The starting design is a 65-residue minibinder with four helices, modelled against a sulfotransferase domain-containing protein from Mesorhizobium.

Starting binder: MDEELELLFKLIEVASIASEQGENLDEFIKSVSSEEFEKAAREMGYSEKTVEKLKALYEIAKKKR

Target: MQSRQKFVLIASPRTGSQALNRHLNQYDGMVMHGEVFNSGFVGLRHDYHEKMNLPRESVEVRDAEPEQFIARIFDDPAARFVGFHIFPEQTRPAILPVLEDESIKKLWLFRNPVASFVSLLEAEASGVWILHASEPLPAGVYRQKVHFDIDRFNEYLRDLNLFRTKIKSVLFETGQPYFPIHYSDIADPLVGNAIIAYLGGDQRLDHFEIDIVKPPPRPFVERIENYWEFTAYFRAISSEALYAFG

A model of the two together, with the target as the first chain:
Amino acid sequence: MQSRQKFVLIASPRTGSQALNRHLNQYDGMVMHGEVFNSGFVGLRHDYHEKMNLPRESVEVRDAEPEQFIARIFDDPAARFVGFHIFPEQTRPAILPVLEDESIKKLWLFRNPVASFVSLLEAEASGVWILHASEPLPAGVYRQKVHFDIDRFNEYLRDLNLFRTKIKSVLFETGQPYFPIHYSDIADPLVGNAIIAYLGGDQRLDHFEIDIVKPPPRPFVERIENYWEFTAYFRAISSEALYAFG
Amino acid sequence: MDEELELLFKLIEVASIASEQGENLDEFIKSVSSEEFEKAAREMGYSEKTVEKLKALYEIAKKKR
């Protein structure tokens, strides 16, 4: 029996982590914080800034005693499940004990890195990083194609690999599993129910209240200015295999 | 989305997860054996049917290296 289950969500930008966060927070007893180690703010769930007397801008207080800050987050008598996000740019020495601790369960959110990189380019070009269901689509979301820079993409992959290798190394050395979550599944209540079951709960929801939405799907040819260079690059990996599976 | 490209993008995802080193996609593919790739795909939760397709594509990609 576990009275409180701790967890972390391992993720990268542009993988749908904010939407998943909003969906998982709809389960009874769930307290899922966000980017608590963001360099510019303390990303607690909004109602916890007052509860913990830690305003969003309290970066210096957090960074003075990061292990104690983590302990305060996890020592939450109101929570049956409590967790936060681990992003590449937000890892630090204090995170290592969290990763090593076998009693803290690991969720890992994946997205196709080509899609996440294109999404990043689009967010940079438009300035729009989150889409809300209650608001009209901003004009810039669909008006410009982005240039897919292959060298920049490979730098992106390398940086992502470095982060993931650190995580894999710790989980392997400690014999820990993780629960994989795919971007395509972040709005599926069956996946949310499976995550809750993995965390030791039994609540099931039939639907989520949707606040943060995925962009409407659009084919890459409508999104990428240099589409033919893009496809030529990727198809060169296994052109014969693509025909075999096509 | 093109189904062939989608499968290829899943290959890229798995290879990048399985790789411990490399500066680019080509080096990730060179550094990851077919056995390591298959293990990573299963650990990421892909179905056996999807793993079979990914493995077949990956072995062709490795041969070209």

The binder's first helix lies along a largely helical face of the target. Binder L8, F9 and I12 meet a hydrophobic patch that includes target V114, L157, F230, F234 and I237, while binder S16 and I17 reach target R164 and K168. The other helices and the loops add contacts around this strip.

All structures and outcomes here are computed rather than measured, with each effect judged by comparing predicted interfaces. Each trial mutates the running best, initially the starting design, and is compared with it.

## Trial 1: position 15

A15->L, in the first helix, is predicted to be beneficial and is carried forward. Neither residue has a steady target contact, so direct contacts do not explain the gain. Leucine may alter how the helix sits: binder I12 now reaches target V114, while binder L7 leaves target F245.

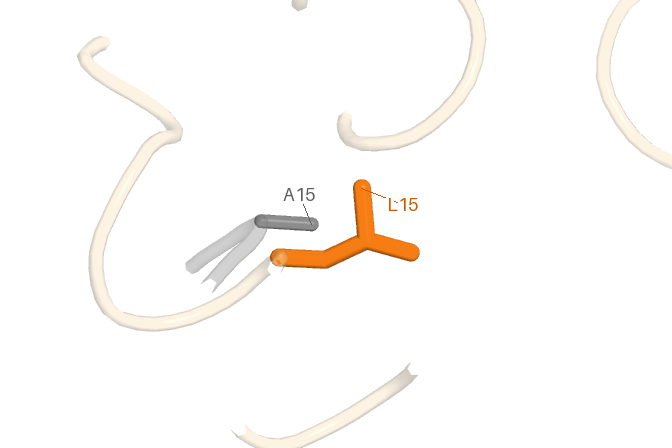
A15->L, with the old side chain gray and the new one orange; target residues, blue in close-ups, are too distant to appear here. Only one of the repeated predictions is pictured each time, with dashes for its possible hydrogen bonds; the discussion ignores those that don't recur across predictions.

## Trial 2: position 25

L25->M gives a far poorer predicted binder. In the second helix, the leucine rests against target L157 and I237 and makes a backbone hydrogen bond to target N154. The methionine variant cannot be placed reliably, which suggests that a branched shape matters here as well as hydrophobicity.

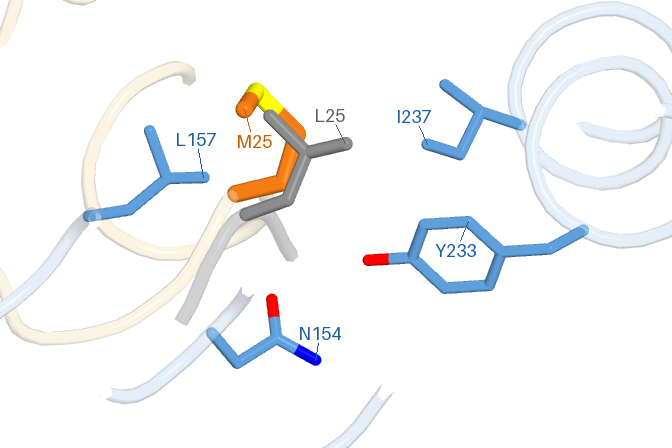
L25->M with target N154, L157, Y233 and I237.

## Trial 3: position 28

F28->H is predicted to be deleterious. This second-helix phenylalanine lies against target L157 and N161, and histidine keeps only N161. Its smaller, more polar ring is probably a poorer partner for the target leucine.

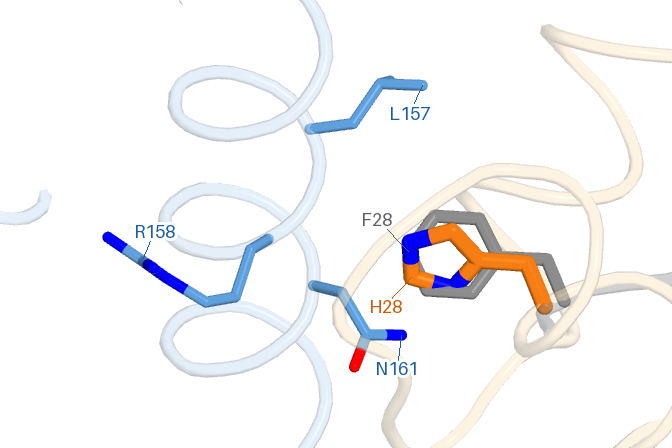
F28->H beside target L157, R158 and N161.

## Trial 4: position 28

F28->V yields a poorer predicted binder. Valine loses target L157 and only grazes N161, and the salt bridge from binder E23 to target R158 disappears. A nonpolar side chain apparently needs enough reach to be useful here.

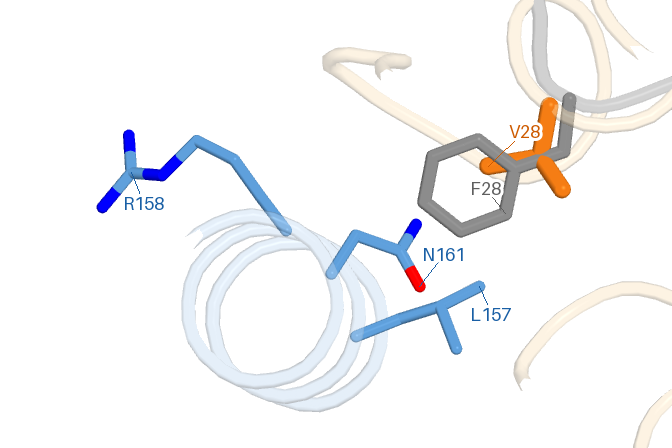
F28->V beside target L157, R158 and N161.

## Trial 5: positions 9, 23 and 64

F9->Y/E23->K/K64->E is predicted to be strongly deleterious, and no dependable arrangement of the complex emerges. Tyrosine adds a hydroxyl where binder F9 sits among target V114, F220, F230 and F234. Lysine puts a positive charge where binder E23 pairs with target R158, and glutamate puts a negative one near target E240. Each could hurt, but their effects cannot be separated.

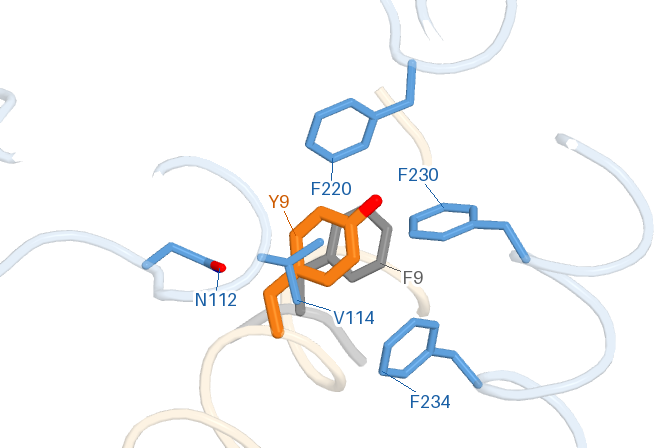
F9->Y among target N112, V114, F220, F230 and F234.

## Trial 6: position 17

I17->Y makes a better predicted binder, which becomes the running best. Near the end of the first helix, isoleucine touches target F110 and makes a backbone hydrogen bond to target K168. Tyrosine keeps both, spreads across target W108, R164, K168 and Y178, and hydrogen-bonds to Y178. A broad ring with a polar tip plausibly suits this mix of aromatic and charged neighbours.

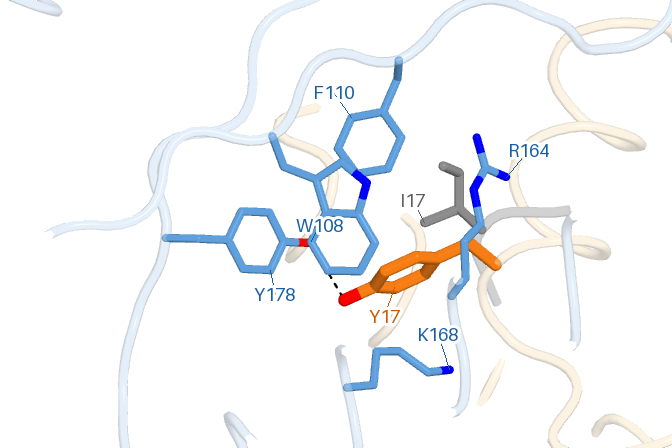
I17->Y with target W108, F110, R164, K168 and Y178.

## Trial 7: positions 4, 23 and 45

The prediction for E4->F/E23->Q/G45->Y is strongly deleterious. Binder F4 gains contacts with target A241, L242 and F245, but binder Q23 touches target R158 without the former salt bridge. Binder Y45 finds no steady partner and replaces a loop glycine whose flexibility may matter. Whichever mutation is responsible, added hydrophobic contact does not guarantee a gain.

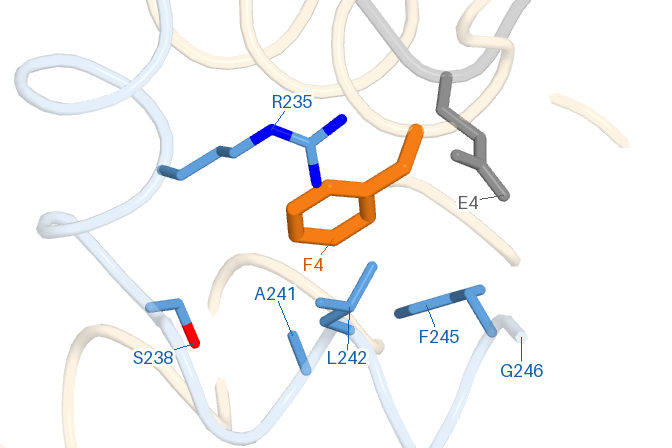
E4->F near target A241, L242 and F245.

## Trial 8: position 40

A40->Q, in the third helix, produces a far poorer predicted binder. Alanine has no steady target contact, whereas glutamine hydrogen-bonds to target K168. However, binder Y17 loses its packing against K168 and its hydrogen bond to target Y178. The two binder side chains may be competing for the same space.

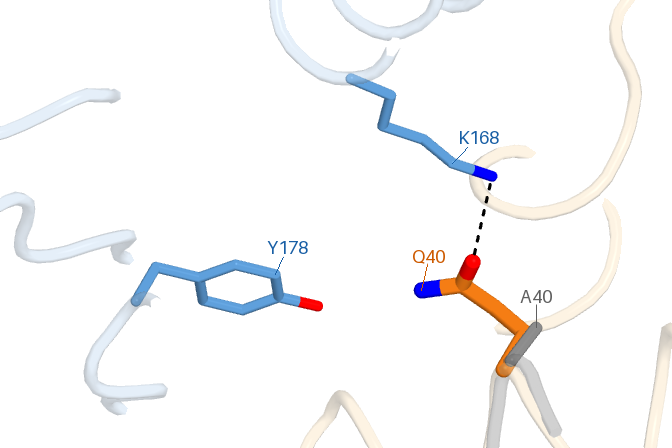
A40->Q with target K168 and Y178.

## Trial 9: positions 12, 17 and 20

I12->L/Y17->F/E20->N is predicted to be strongly deleterious. Binder L12 keeps target L157 but trades P113 and F234 for F153. Binder F17, lacking the hydroxyl, loses target Y178, and loop position 20 stays at the fringe of the interface. The shifted packing and the missing hydrogen bond are both plausible causes, though neither is isolated.

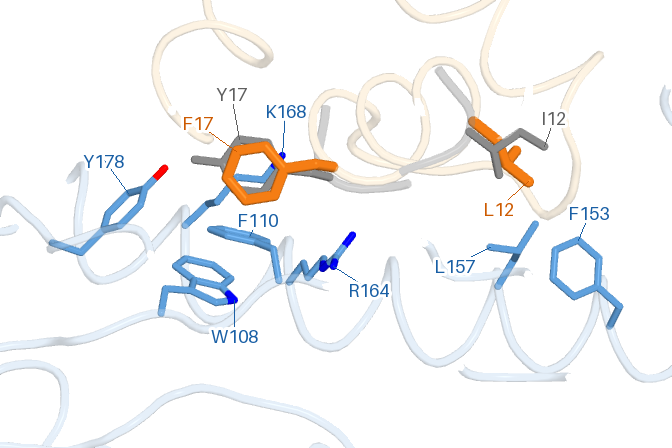
Y17->F and I12->L with target W108, F110, F153, L157 and Y178.

## Trial 10: positions 17, 21 and 28

With Y17->I/Q21->N/F28->M, the design is a poorer predicted binder. Binder I17 retains only target F110 and the backbone bond to K168. Binder M28 keeps the phenylalanine's partners, and position 21 still just brushes target N161. Undoing trial 6 could account for the decline, although the other mutations may contribute.

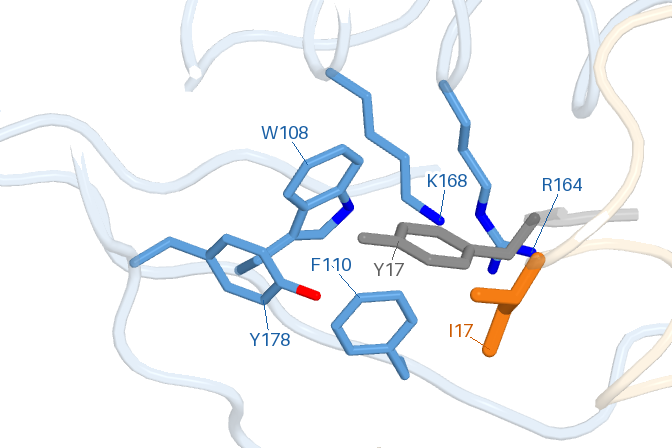
Y17->I with target W108, F110, R164, K168 and Y178.

## Trial 11: positions 10, 17 and 40

K10->Q/Y17->I/A40->Q is predicted to be beneficial, and all three mutations pass into the running best. Binder Q40 now hydrogen-bonds to both target K168 and Y178, while binder I17 lies against target W108, F110 and R164. Binder E13 gains a salt bridge to target R164 and a hydrogen bond to the backbone of target N112.

The contrast with trial 8 suggests that the smaller isoleucine leaves room for glutamine to take over the bond to Y178. Position 10 has no steady target contact before or after, but an indirect contribution cannot be excluded.

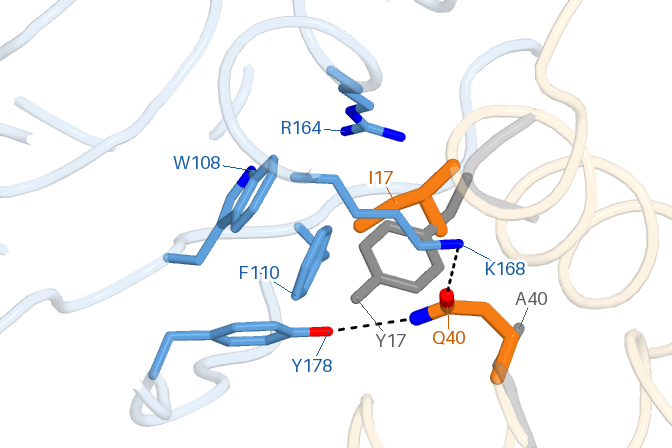
Y17->I and A40->Q with target W108, F110, R164, K168 and Y178.

## Trial 12: position 9

F9->V results in a poorer predicted binder. Valine still touches target V114 and F220 but no longer reaches F230 or F234. Binder L5 picks up target Y227 and F230, apparently without making up for the missing ring in this aromatic pocket.

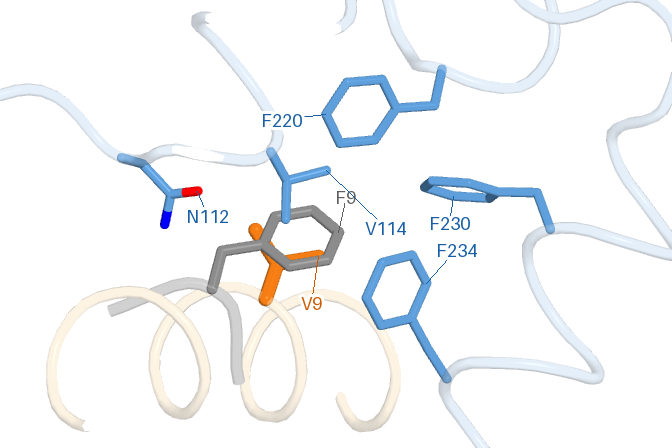
F9->V among target N112, V114, F220, F230 and F234.

## Trial 13: positions 9, 46 and 50

F9->Y/Y46->F/T50->D is predicted to be strongly deleterious, leaving the binder's placement uncertain. Beforehand, binder F9 fills the aromatic pocket, Y46 leans on target H182, and binder T50 has no steady target contact. Trial 5 shares both F9->Y and this outcome, which casts suspicion on burying a hydroxyl, although that mutation is not tested alone in either.

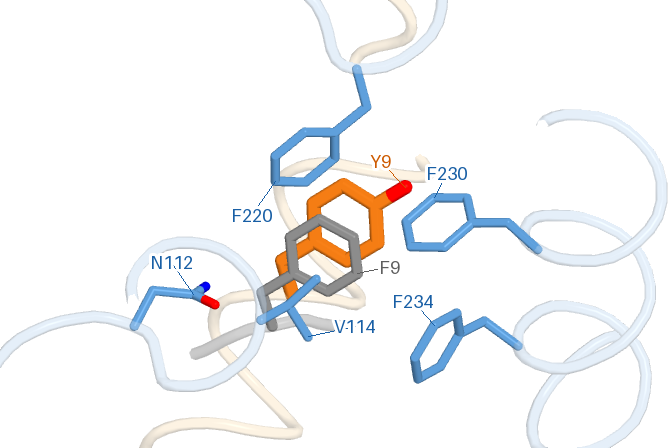
F9->Y with target N112, V114, F220, F230 and F234.

## Trial 14: position 12

I12->F makes a far poorer predicted binder. Isoleucine fits between target P113, L157, F234 and I237, and with phenylalanine there is no trustworthy model of the complex. The rigid ring is probably too bulky for this space.

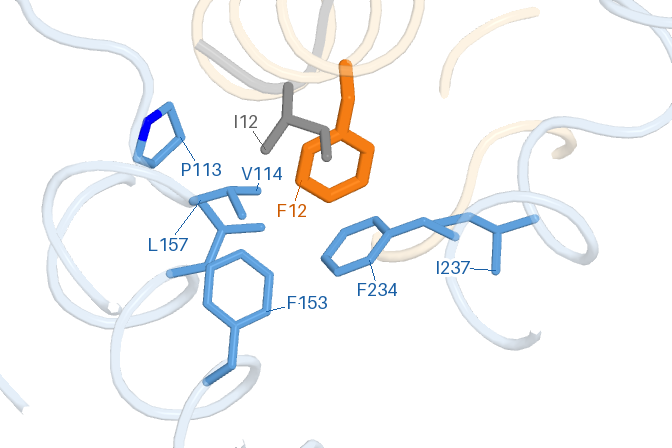
I12->F amid target P113, V114, F153, L157, F234 and I237.

## Trial 15: positions 9, 17 and 32

F9->I/I17->M/V32->T is predicted to be strongly deleterious. Binder I9 loses target F234, binder M17 loses target W108, and loop position 32 remains without a steady target partner. Binder I12 also slips away from target P113 and L157. Packing seems to loosen along the first helix, with no single mutation clearly to blame.

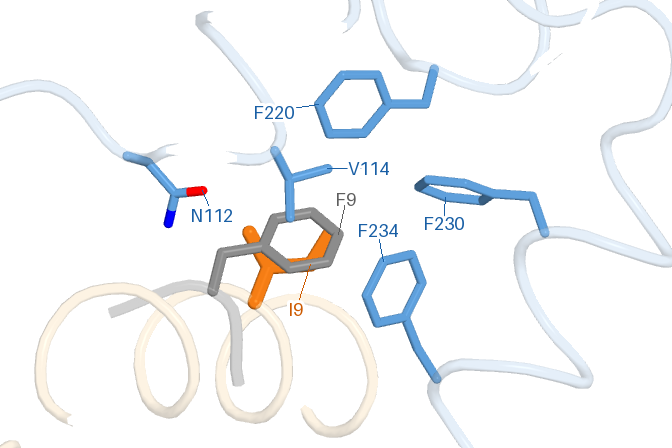
F9->I among target N112, V114, F220, F230 and F234.

## Trial 16: position 16

S16->W leads to a far poorer predicted binder. The small first-helix serine hydrogen-bonds to target R164 and makes a backbone hydrogen bond to target N161. The variant has no reliable placement, most likely because tryptophan cannot fit where the two proteins approach so closely.

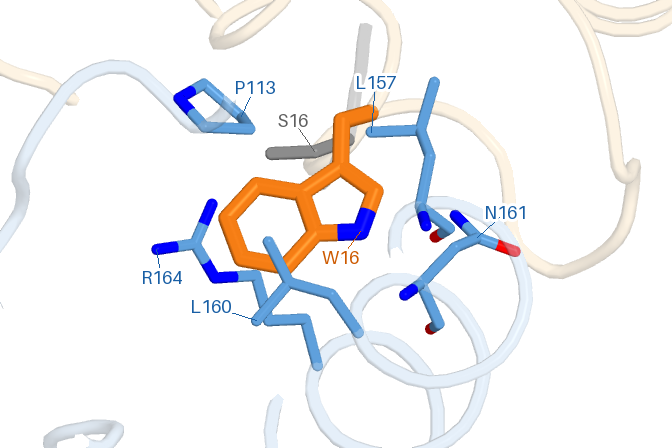
S16->W laid onto the earlier design's pose, with target P113, L157, L160, N161 and R164.

## Trial 17: positions 17, 28 and 64

The predicted effect of I17->Y/F28->Y/K64->Y is strongly deleterious. With binder Q40 present, Y17 misses target W108 and Y178 and instead hydrogen-bonds to target R164 and the R111 backbone. Binder Y28 keeps the phenylalanine's contacts, while binder Y64 exchanges a hydrogen bond to the target A236 backbone for contact with E240. The result fits the competition between Y17 and Q40 inferred in trial 8, though the other mutations may share responsibility.

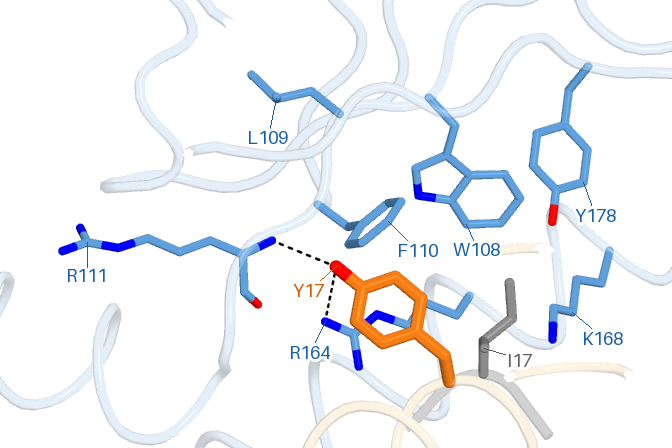
I17->Y with target W108, F110, R111, R164, K168 and Y178.

## Trial 18: position 13

E13->W is predicted to be strongly deleterious. Tryptophan covers the same target stretch as glutamate, F110 through P113, but gives up the hydrogen bonds to the R111 and N112 backbone and the salt bridge to target R164. This first-helix position appears to depend on the carboxylate's polar bonds more than on surface coverage.

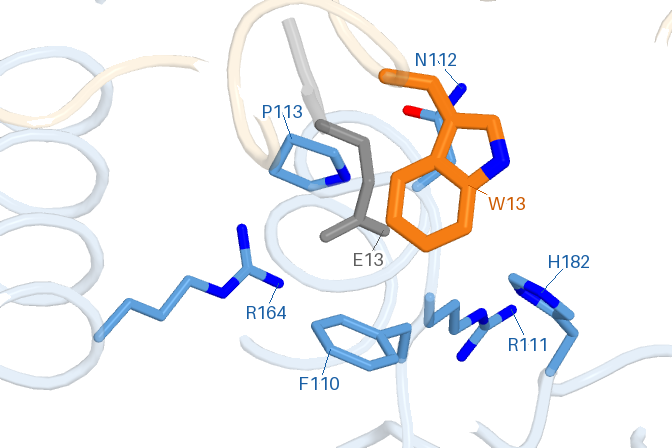
E13->W with target F110, R111, N112, P113, R164 and H182.

## The overall best and what the target wants

The best design in the series comes from trial 11. It differs from the start by K10->Q/A15->L/A40->Q and is a far better predicted binder, with a confidently modelled interface.

Final binder: MDEELELLFQLIEVLSIASEQGENLDEFIKSVSSEEFEKQAREMGYSEKTVEKLKALYEIAKKKR

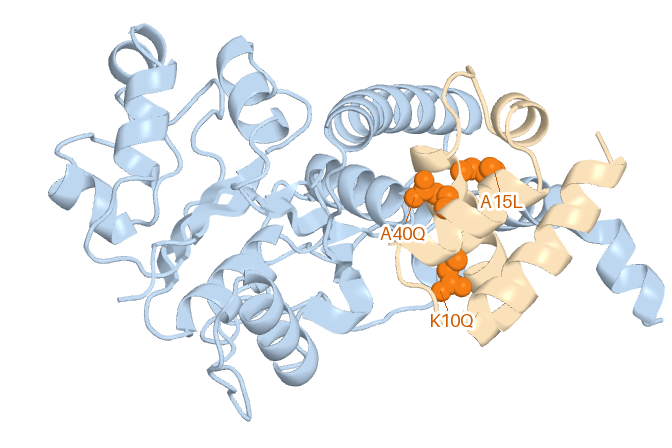
The final complex, with the target pale blue, the binder pale orange and the side chains that differ from the start as orange spheres.

The predictions favor an interface carried by the binder's first helix, with closely fitted hydrophobic side chains: phenylalanine at 9 for the pocket lined by target F220, F230 and F234, and isoleucine at 12 between target P113, L157 and I237. On the second helix, they favor leucine at 25 against target I237 and phenylalanine at 28 across target L157 and N161.

Around target R164, the preference is for glutamate at binder position 13 and a small hydrogen-bonding residue, serine, at 16. Target K168 and Y178 can be served by binder Y17 or by binder Q40 alongside I17, with the latter pair present in the top design. Leucine at 15 is favored despite having no steady target contact.

The predictions argue against bulky rings at 12, 13 and 16, smaller side chains at 9 and 28, methionine at 25, and combining Y17 with Q40. Less certainly, since the evidence comes from grouped mutations, they also discourage a hydroxyl at 9 and giving up the salt bridge between binder E23 and target R158.